# Substitutions in a minibinder against a prevent-host-death protein

How does a small protein cover an extended surface on which hydrophobic side chains lie among charged ones? The prevent-host-death protein from Eubacteriales poses this problem across its helices and loops. A binder has to bury leucines, valines and methionines while leaving nearby polar groups either a partner or access to water.

The target sequence, possibly one domain of the protein: MPVIRPIRELQNTTEISHFAKTLNEPIFITKNGRNDLVLMNDAVYERIMAQNEMYRKLAAAEAEVADGAELLDGMEVLKELRGKYGK

The starting 91-residue minibinder: DDFFHFLKNGKKSFKAFLAAKEALYKRLGFSPKEIQKRLSEDELAFELAEHIVGFLKNGGKWPKSLVKTIKSNKHPDIVVEFTEEALKQLD

In silico complex, binder last:
């Protein structure tokens, strides 16, 4: 369920800021009963942007495959990565 | 997706992992904001691992950019760990 608050709550900046910091999701701000703004703490914004960037990189990887680029043996690469980062 | 459904219904390993991480971060004395940030990073590593398994199911070949994406993740060790655990469920 989305978190929805009327625009008047922005007048209490301390309270709305504290409330937003307790959430892992955006707040939808309504004006005259309609969606107007989206409010989020910086951590939620950073998470959304990091996820967006990851999906952009994954789409580029899909395009690389479609373009016929040289591919690596996935199980061999995973074994090498485990040796470097694993345990 | 079948991979997401399988993980959601069959194992709960991701939920247990996040719960263990949250407990660890609390014991280390991290603030609620730092905990939220670190758990978000853990979630992203898990999501990347899920996509990696999708590549492996499609013939086991990876483009070089996928390897770079793994190495640039904040927690490549977690990405590798989750990828290997997900592959065990497919065998």
């Amino acid at each position: 369920m989305p978190v929805i608050r009327p625009i008047r709550e922005l007048q209490n900046t301390t309270e709305i800021s504290h409330f937003a910091k307790t959430l892992n999701e955006p707040i939808f701000i309504t004006k005259n009963g309609r969606n107007d703004l989206v409010l989020m703490n910086d951590a939620v914004y950073e998470r959304i942007m990091a996820q967006n960037e990851m999906y952009r990189k994954l789409a580029a990887a899909e395009a690389e495959v479609a373009d016929g680029a040289e591919l690596l043996d996935g199980m061999e690469v995973l074994k090498e990565l485990r040796g470097k980062y694993g345990k | 997706d079948d991979f997401f459904h399988f993980l959601k219904n069959g194992k709960k390993s991701f939920k247990a992992f996040l719960a263990a991480k949250e407990a660890l971060y609390k014991r280390l004395g991290f603030s609620p904001k730092e905990i939220q940030k670190r758990l978000s990073e853990d979630e992203l590593a898990f999501e990347l691992a899920e996509h990696i398994v999708g590549f492996l199911k499609n013939g086991g070949k990876w483009p070089k950019s996928l390897v770079k994406t793994i190495k640039s993740n904040k927690h490549p060790d977690i990405v590798v760990e989750f990828t290997e655990e997900a592959l065990k469920q497919l065998d």

All structures and binding effects here come from computation, not experiment.

Binder helix 3 runs along the target from D42 to E62. The loop after it meets target L71 to G74, and binder helices 4 and 5 contact the stretch from M75 to Y85. Each variant is made from the parent, the best design so far, and its substitutions are carried forward only if it becomes the new parent.

## K37R

Binder K37, in helix 3, makes no consistent contact with the target. Replacing it with arginine is predicted to be neutral, and the parent stays. Arginine finds no steady partner either, which probably explains why exchanging these positive side chains matters so little.

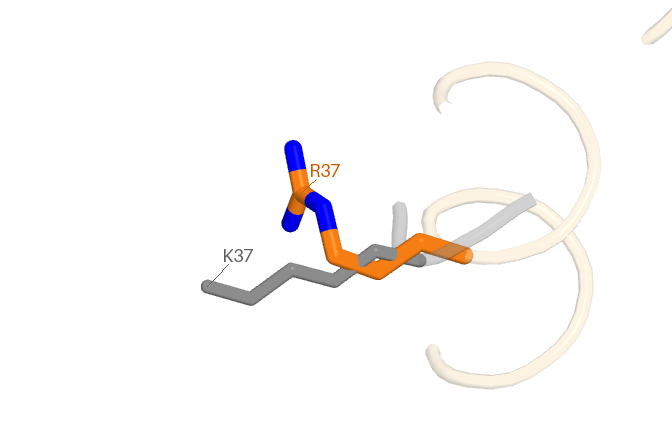
Binder K37R, with the old side chain gray and the new one orange; target residues, blue in close-ups, are too distant to appear here. Here and below, any dashes link polar atoms that lie close in one sampled model; the text goes by what most predictions agree on, which may be fewer bonds.

## Q36F

In helix 3, binder Q36 hydrogen-bonds to target N24 and the L23 backbone, and rests against N24 and A43. Phenylalanine is predicted to strengthen binding, so this variant becomes the parent.

The ring gives up the hydrogen bonds but extends the packing to target V44 and R47, while binder K33 gains contact with A43. Hydrogen bonds near solvent compete with water, so the added nonpolar burial may well be worth more.

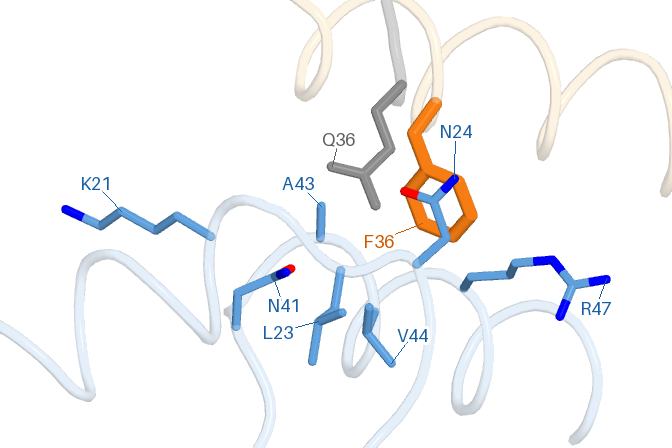
Binder Q36F among target residues including L23, N24, A43, V44 and R47.

## L48I

Binder L48, further along helix 3, lies against target L58 in this parent. Its isomer isoleucine comes out behind in the prediction.

I48 touches target M54 instead. Elsewhere, binder F55 gains target V65 and binder K71 loses target Y85. Isoleucine branches at the β carbon, next to the backbone, and that shape probably fits this helical contact less well.

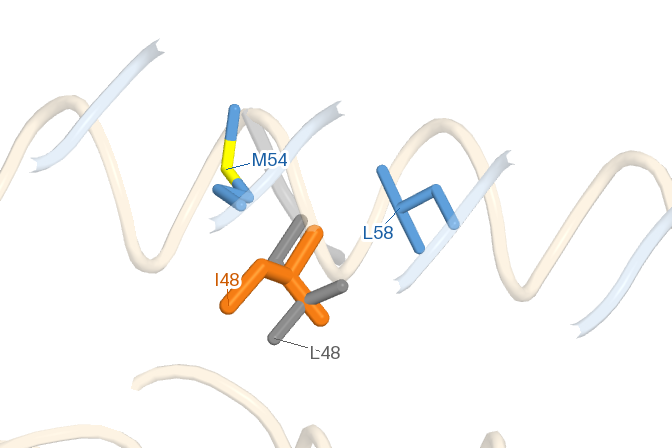
Binder L48I beside target M54 and L58.

## L48V/K64R

Binder L48 contacts target L58, while K64 in helix 4 touches target L72 and hydrogen-bonds through its backbone to target E64. Predicted affinity is lower with the pair of substitutions.

V48 shifts to target M54, and R64 keeps L72 but loses the backbone bond. Valine is β-branched like isoleucine, which suggests the same shape problem, although K64R may contribute.

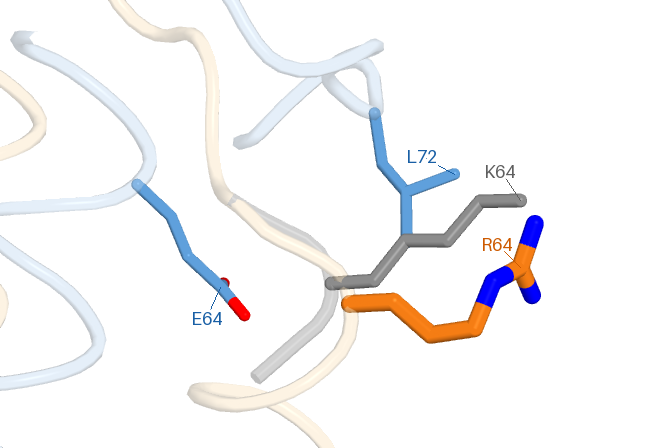
Binder K64R with target E64 and L72.

## L66F/I70W

Both positions belong to binder helix 4, where L66 only grazes target L58 and A61, and I70 sits against target L81. The variant is predicted to bind far worse.

No reliable bound arrangement emerges, so new contacts cannot be read. The aromatic rings may crowd the interface or disturb the binder's own packing, and either could be responsible.

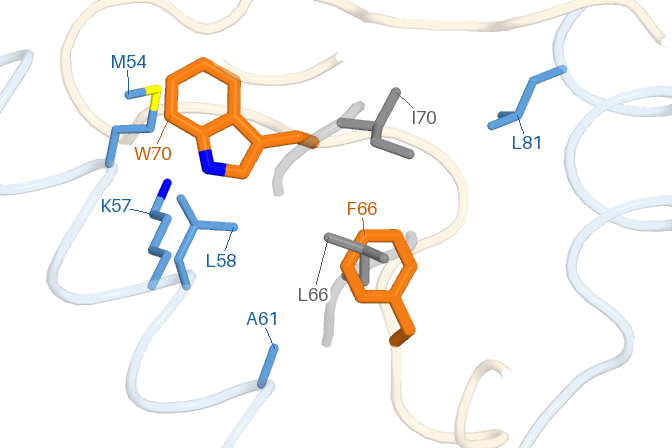
Binder L66F/I70W overlaid on the parent's pose, with target M54, K57, L58, A61 and L81.

## K33Q/K37R/L87F

In helix 3, binder K33 forms a salt bridge with target D42 and touches A43, and K37 pairs with target E46 in this parent. Binder L87, in helix 5, contacts target M75. The combination comes out ahead in the prediction and becomes the parent.

Q33 hydrogen-bonds to target D42 and lies against K21 and N41. R37 bridges target D42 and E46 and touches A43, while F87 stays on M75. Arginine's broad guanidinium group suits neighboring carboxylates, but K37R alone was neutral earlier, and no single substitution can be credited.

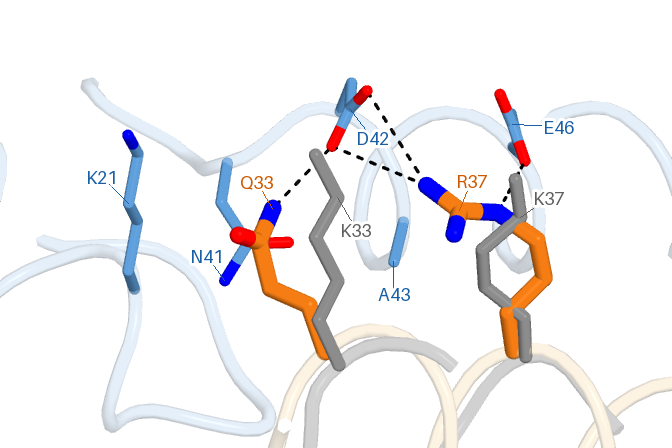
Binder K33Q and K37R with target K21, N41, D42, A43 and E46.

## F87W

Binder F87 rests on target M75. Enlarging it to tryptophan leaves predicted affinity about the same, so phenylalanine stays. The indole reaches target G74 and L78 as well as M75. The cost of accommodating it may offset the extra packing.

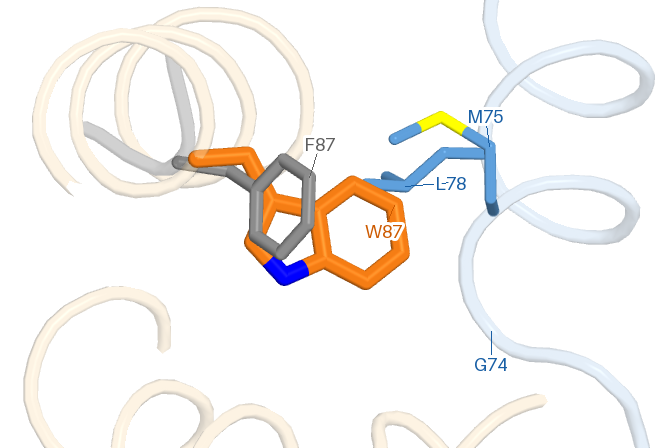
Binder F87W near target G74, M75 and L78.

## R37A

Binder R37 forms salt bridges with target D42 and E46 and contacts A43. Cutting it back to alanine is predicted to be neutral, and the parent keeps arginine.

A37 loses the bridges and only brushes target A43. Exposed ion pairs often repay little more than the cost of desolvating and ordering them, which would fit the tolerance seen at this position.

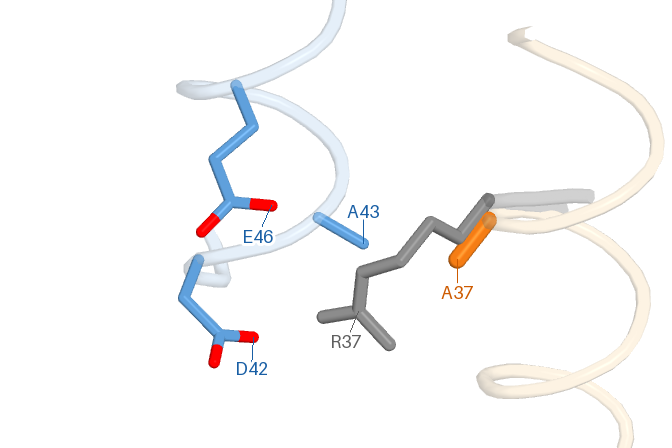
Binder R37A opposite target D42, A43 and E46.

## W62L/D77Q

Binder W62, in the loop, shares a backbone hydrogen bond with target L72 and contacts G74, V77 and L78. Binder D77, in helix 5, lies against target Y85. Predicted affinity is higher for this variant, which becomes the parent.

L62 keeps all of those contacts except L78, and Q77 remains on Y85. Binder F55 gains target V65, while binder H51 loses a hydrogen bond to target Y55. A smaller hydrophobe may let the loop settle, or a neutral amide may be easier to place against tyrosine. The effects are not separated.

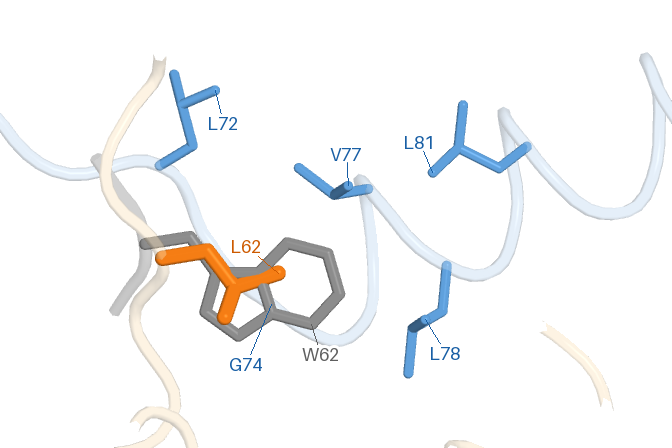
Binder W62L with target L72, G74, V77, L78 and L81.

## S72E

Binder S72, in helix 4, hydrogen-bonds to target K57. With glutamate, the design is predicted to bind about as well, and serine is retained. E72 makes a salt bridge to the same lysine, apparently trading one polar interaction for another of similar worth.

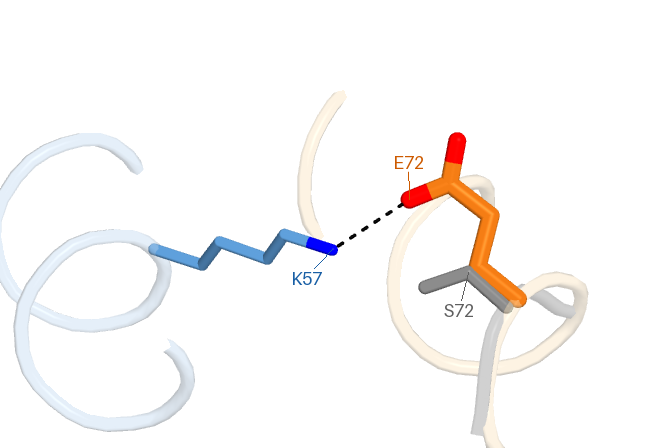
Binder S72E next to target K57.

## S65N/K71Y

In helix 4, binder S65 hydrogen-bonds to target E64 through both backbone and side chain. Binder K71 contacts target L81 and Y85, close to the like charge of K84. Together, the substitutions are predicted to weaken binding.

N65 keeps its bonds and adds target A61, while Y71 keeps its packing, adds target K84 and hydrogen-bonds to E80. Despite further gains elsewhere, binder E47 loses its bond to target Q51, and binder L48 loses M54 and L58. Local gains may thus come at the expense of helix 3.

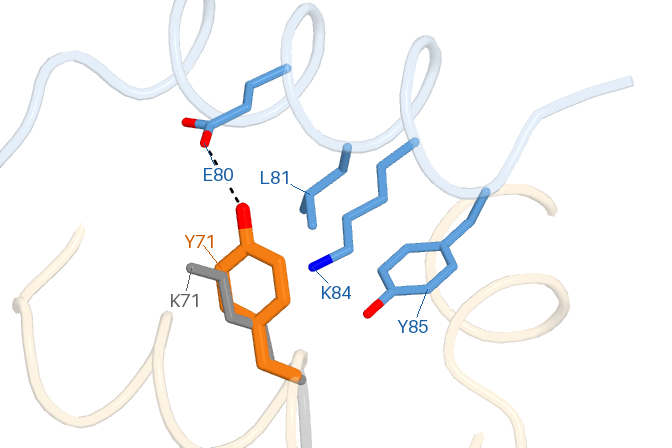
Binder K71Y among target E80, L81, K84 and Y85.

## D1E

Binder D1, at the N-terminus, has no lasting target contact. Glutamate comes out level in the prediction and is not adopted. It preserves the charge and likewise stays unengaged.

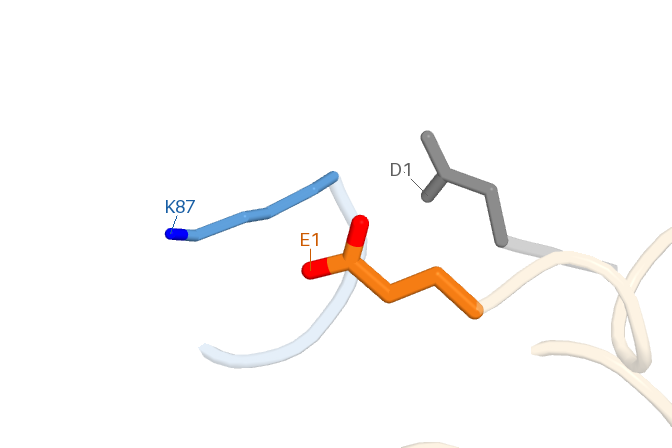
Binder D1E with target K87.

## S40G/L66D

Binder S40, in helix 3, touches and hydrogen-bonds to target R47. Binder L66 makes only glancing contact with target L58 and A61. This pair is predicted to be deleterious.

G40 scarcely reaches R47, and D66 only skims A61. Among other shifts along helix 3, binder F36 gains a backbone bond to target R47, and binder E47 loses its bond to Q51. Glycine may loosen the helix, or aspartate may put a charge in nonpolar surroundings.

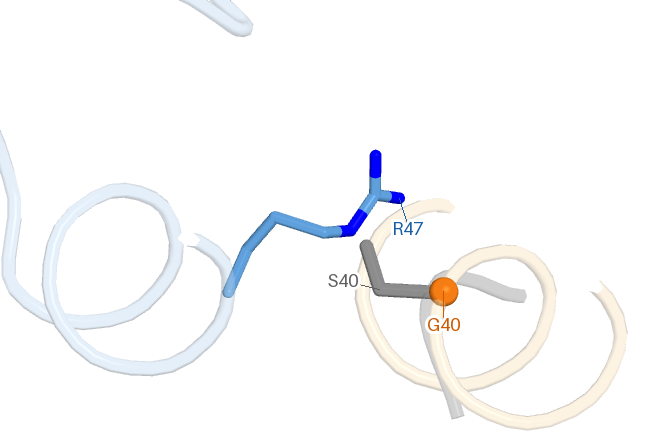
Binder S40G beside target R47.

## D1Y

Here the unengaged binder D1 becomes an aromatic residue. Predicted affinity is essentially unchanged, and the parent stands. Tyrosine also finds no steady contact, suggesting that this terminus contributes little to the interface.

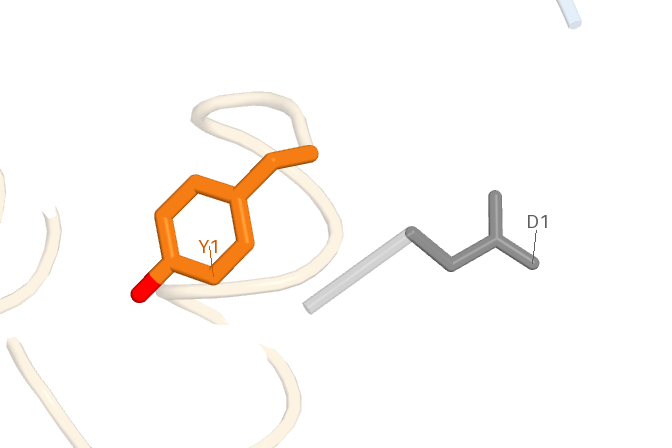
Binder D1Y, with the parent overlaid on the variant's pose and no target residue near enough to draw.

## L62P

Binder L62 pairs its backbone with target L72 and sets its side chain against G74 and V77. Proline comes out far behind in the prediction.

P62 retains these contacts and even adds packing against L72, but its neighbors suffer. Binder G60 loses its backbone bond to target G74, and binder K64 loses its own to target E64. Proline's ring restricts backbone geometry and probably distorts the loop.

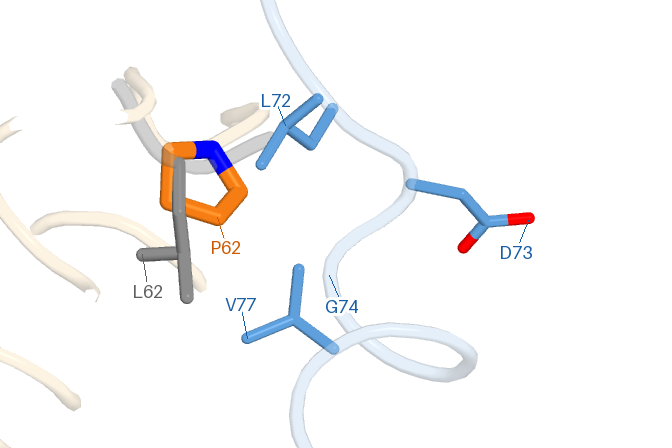
Binder L62P against target L72, D73, G74 and V77.

## S40Q/E43R/Q77G

Binder S40 and E43, both in helix 3, hold target R47 by a hydrogen bond and a salt bridge, respectively. Binder Q77 contacts target Y85. The variant is predicted to weaken binding greatly.

Q40 touches R47 without bonding, R43 merely grazes target Q51, and G77 hardly reaches Y85. Binder Q33 and E47 also lose their hydrogen bonds to target D42 and Q51. Charge reversal near target R47 is a plausible cause, as is glycine in helix 5.

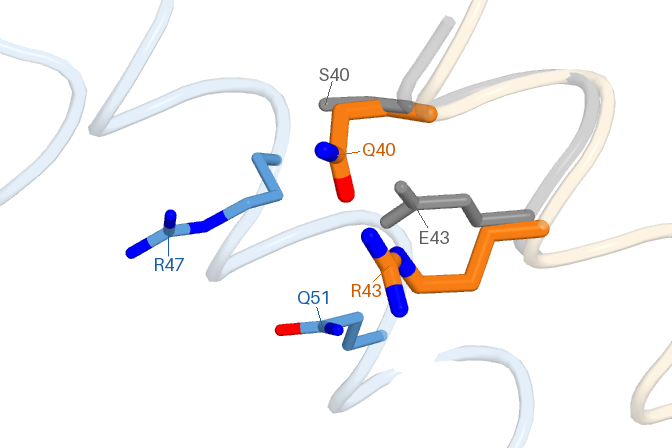
Binder S40Q and E43R with target R47 and Q51.

## R37I/L62G

Binder R37 pairs with target D42 and E46, while binder L62 covers target G74 and V77. Predicted affinity is much lower after these substitutions.

I37 touches only target A43, and G62 keeps only the backbone bond to target L72. Since R37A shed the same salt bridges without penalty, lost packing and added flexibility at position 62 are the likelier cause, though isoleucine may add a cost.

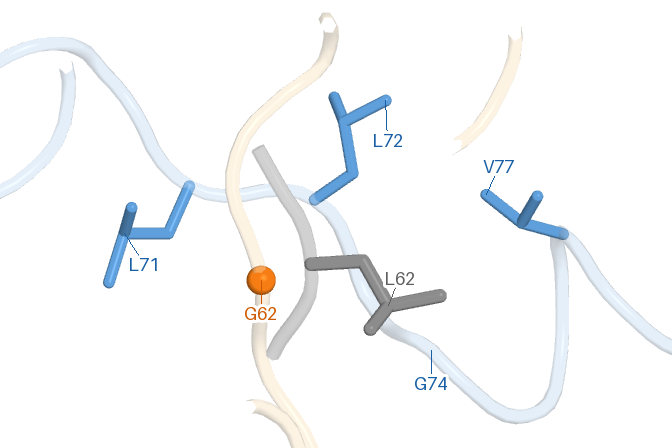
Binder L62G with target L71, L72, G74 and V77.

## L62V/P63D

In the binder loop, L62 contacts target L72, G74 and V77, and P63 nestles against target A61, E64 and V65. Changing both is predicted to be strongly deleterious.

The variant cannot be placed on the target with confidence, so contacts offer no explanation. Valine shortens the hydrophobic reach, and aspartate replaces a rigid nonpolar ring with a charge. Either might undo the loop's fit.

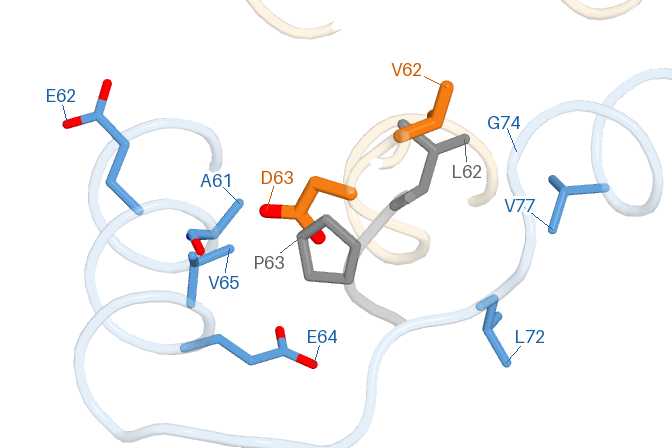
Binder L62V/P63D overlaid on the parent's pose, near target residues including A61, E64, V65, L72 and V77.

## The resulting design

The best design carries K33Q/Q36F/K37R/W62L/D77Q/L87F. It is predicted to bind far better than the start, with a confidently modelled interface.

Its sequence: DDFFHFLKNGKKSFKAFLAAKEALYKRLGFSPQEIFRRLSEDELAFELAEHIVGFLKNGGKLPKSLVKTIKSNKHPQIVVEFTEEAFKQLD

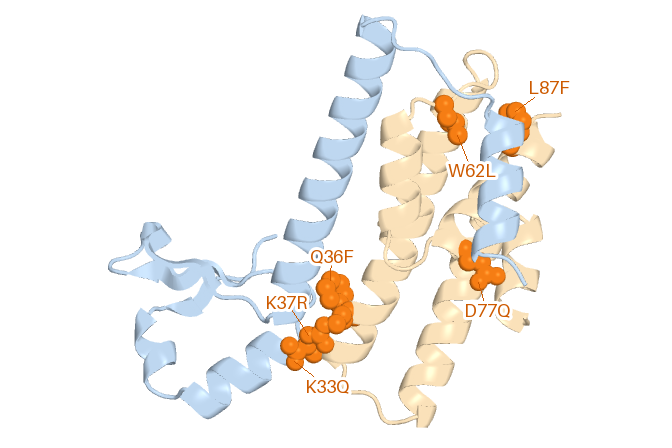
The final complex, with the target pale blue, the binder pale orange and side chains that differ from the start as orange spheres.

## What this target wants from a binder

Along binder helix 3, the predictions favor phenylalanine over glutamine at 36, against target A43, V44 and R47. This is the only gain isolated to one substitution. At 48, facing target M54 and L58, they prefer leucine to β-branched residues. Binder S40 and E43 supply polar partners for target R47, and binder E47 does so for Q51 and Y55, although none was changed alone.

In the binder loop, the predictions favor leucine at 62, with P63 retained and the backbone hydrogen bonds to target E64, L72 and G74 intact. Beyond it, the favored design keeps aliphatic L66 and I70, with Q77 against target Y85 and F87 against target M75.

The predictions argue against proline at 62 and, from combined substitutions, suggest avoiding glycine at contact positions, aromatic bulk at 66 and 70, acids at 63 and 66, and positive charge near target R47. Binder positions 1, 37 and 72 tolerate the single substitutions tried. Overall, predicted binding appears to depend more on well-fitted nonpolar packing and loop geometry than on additional salt bridges.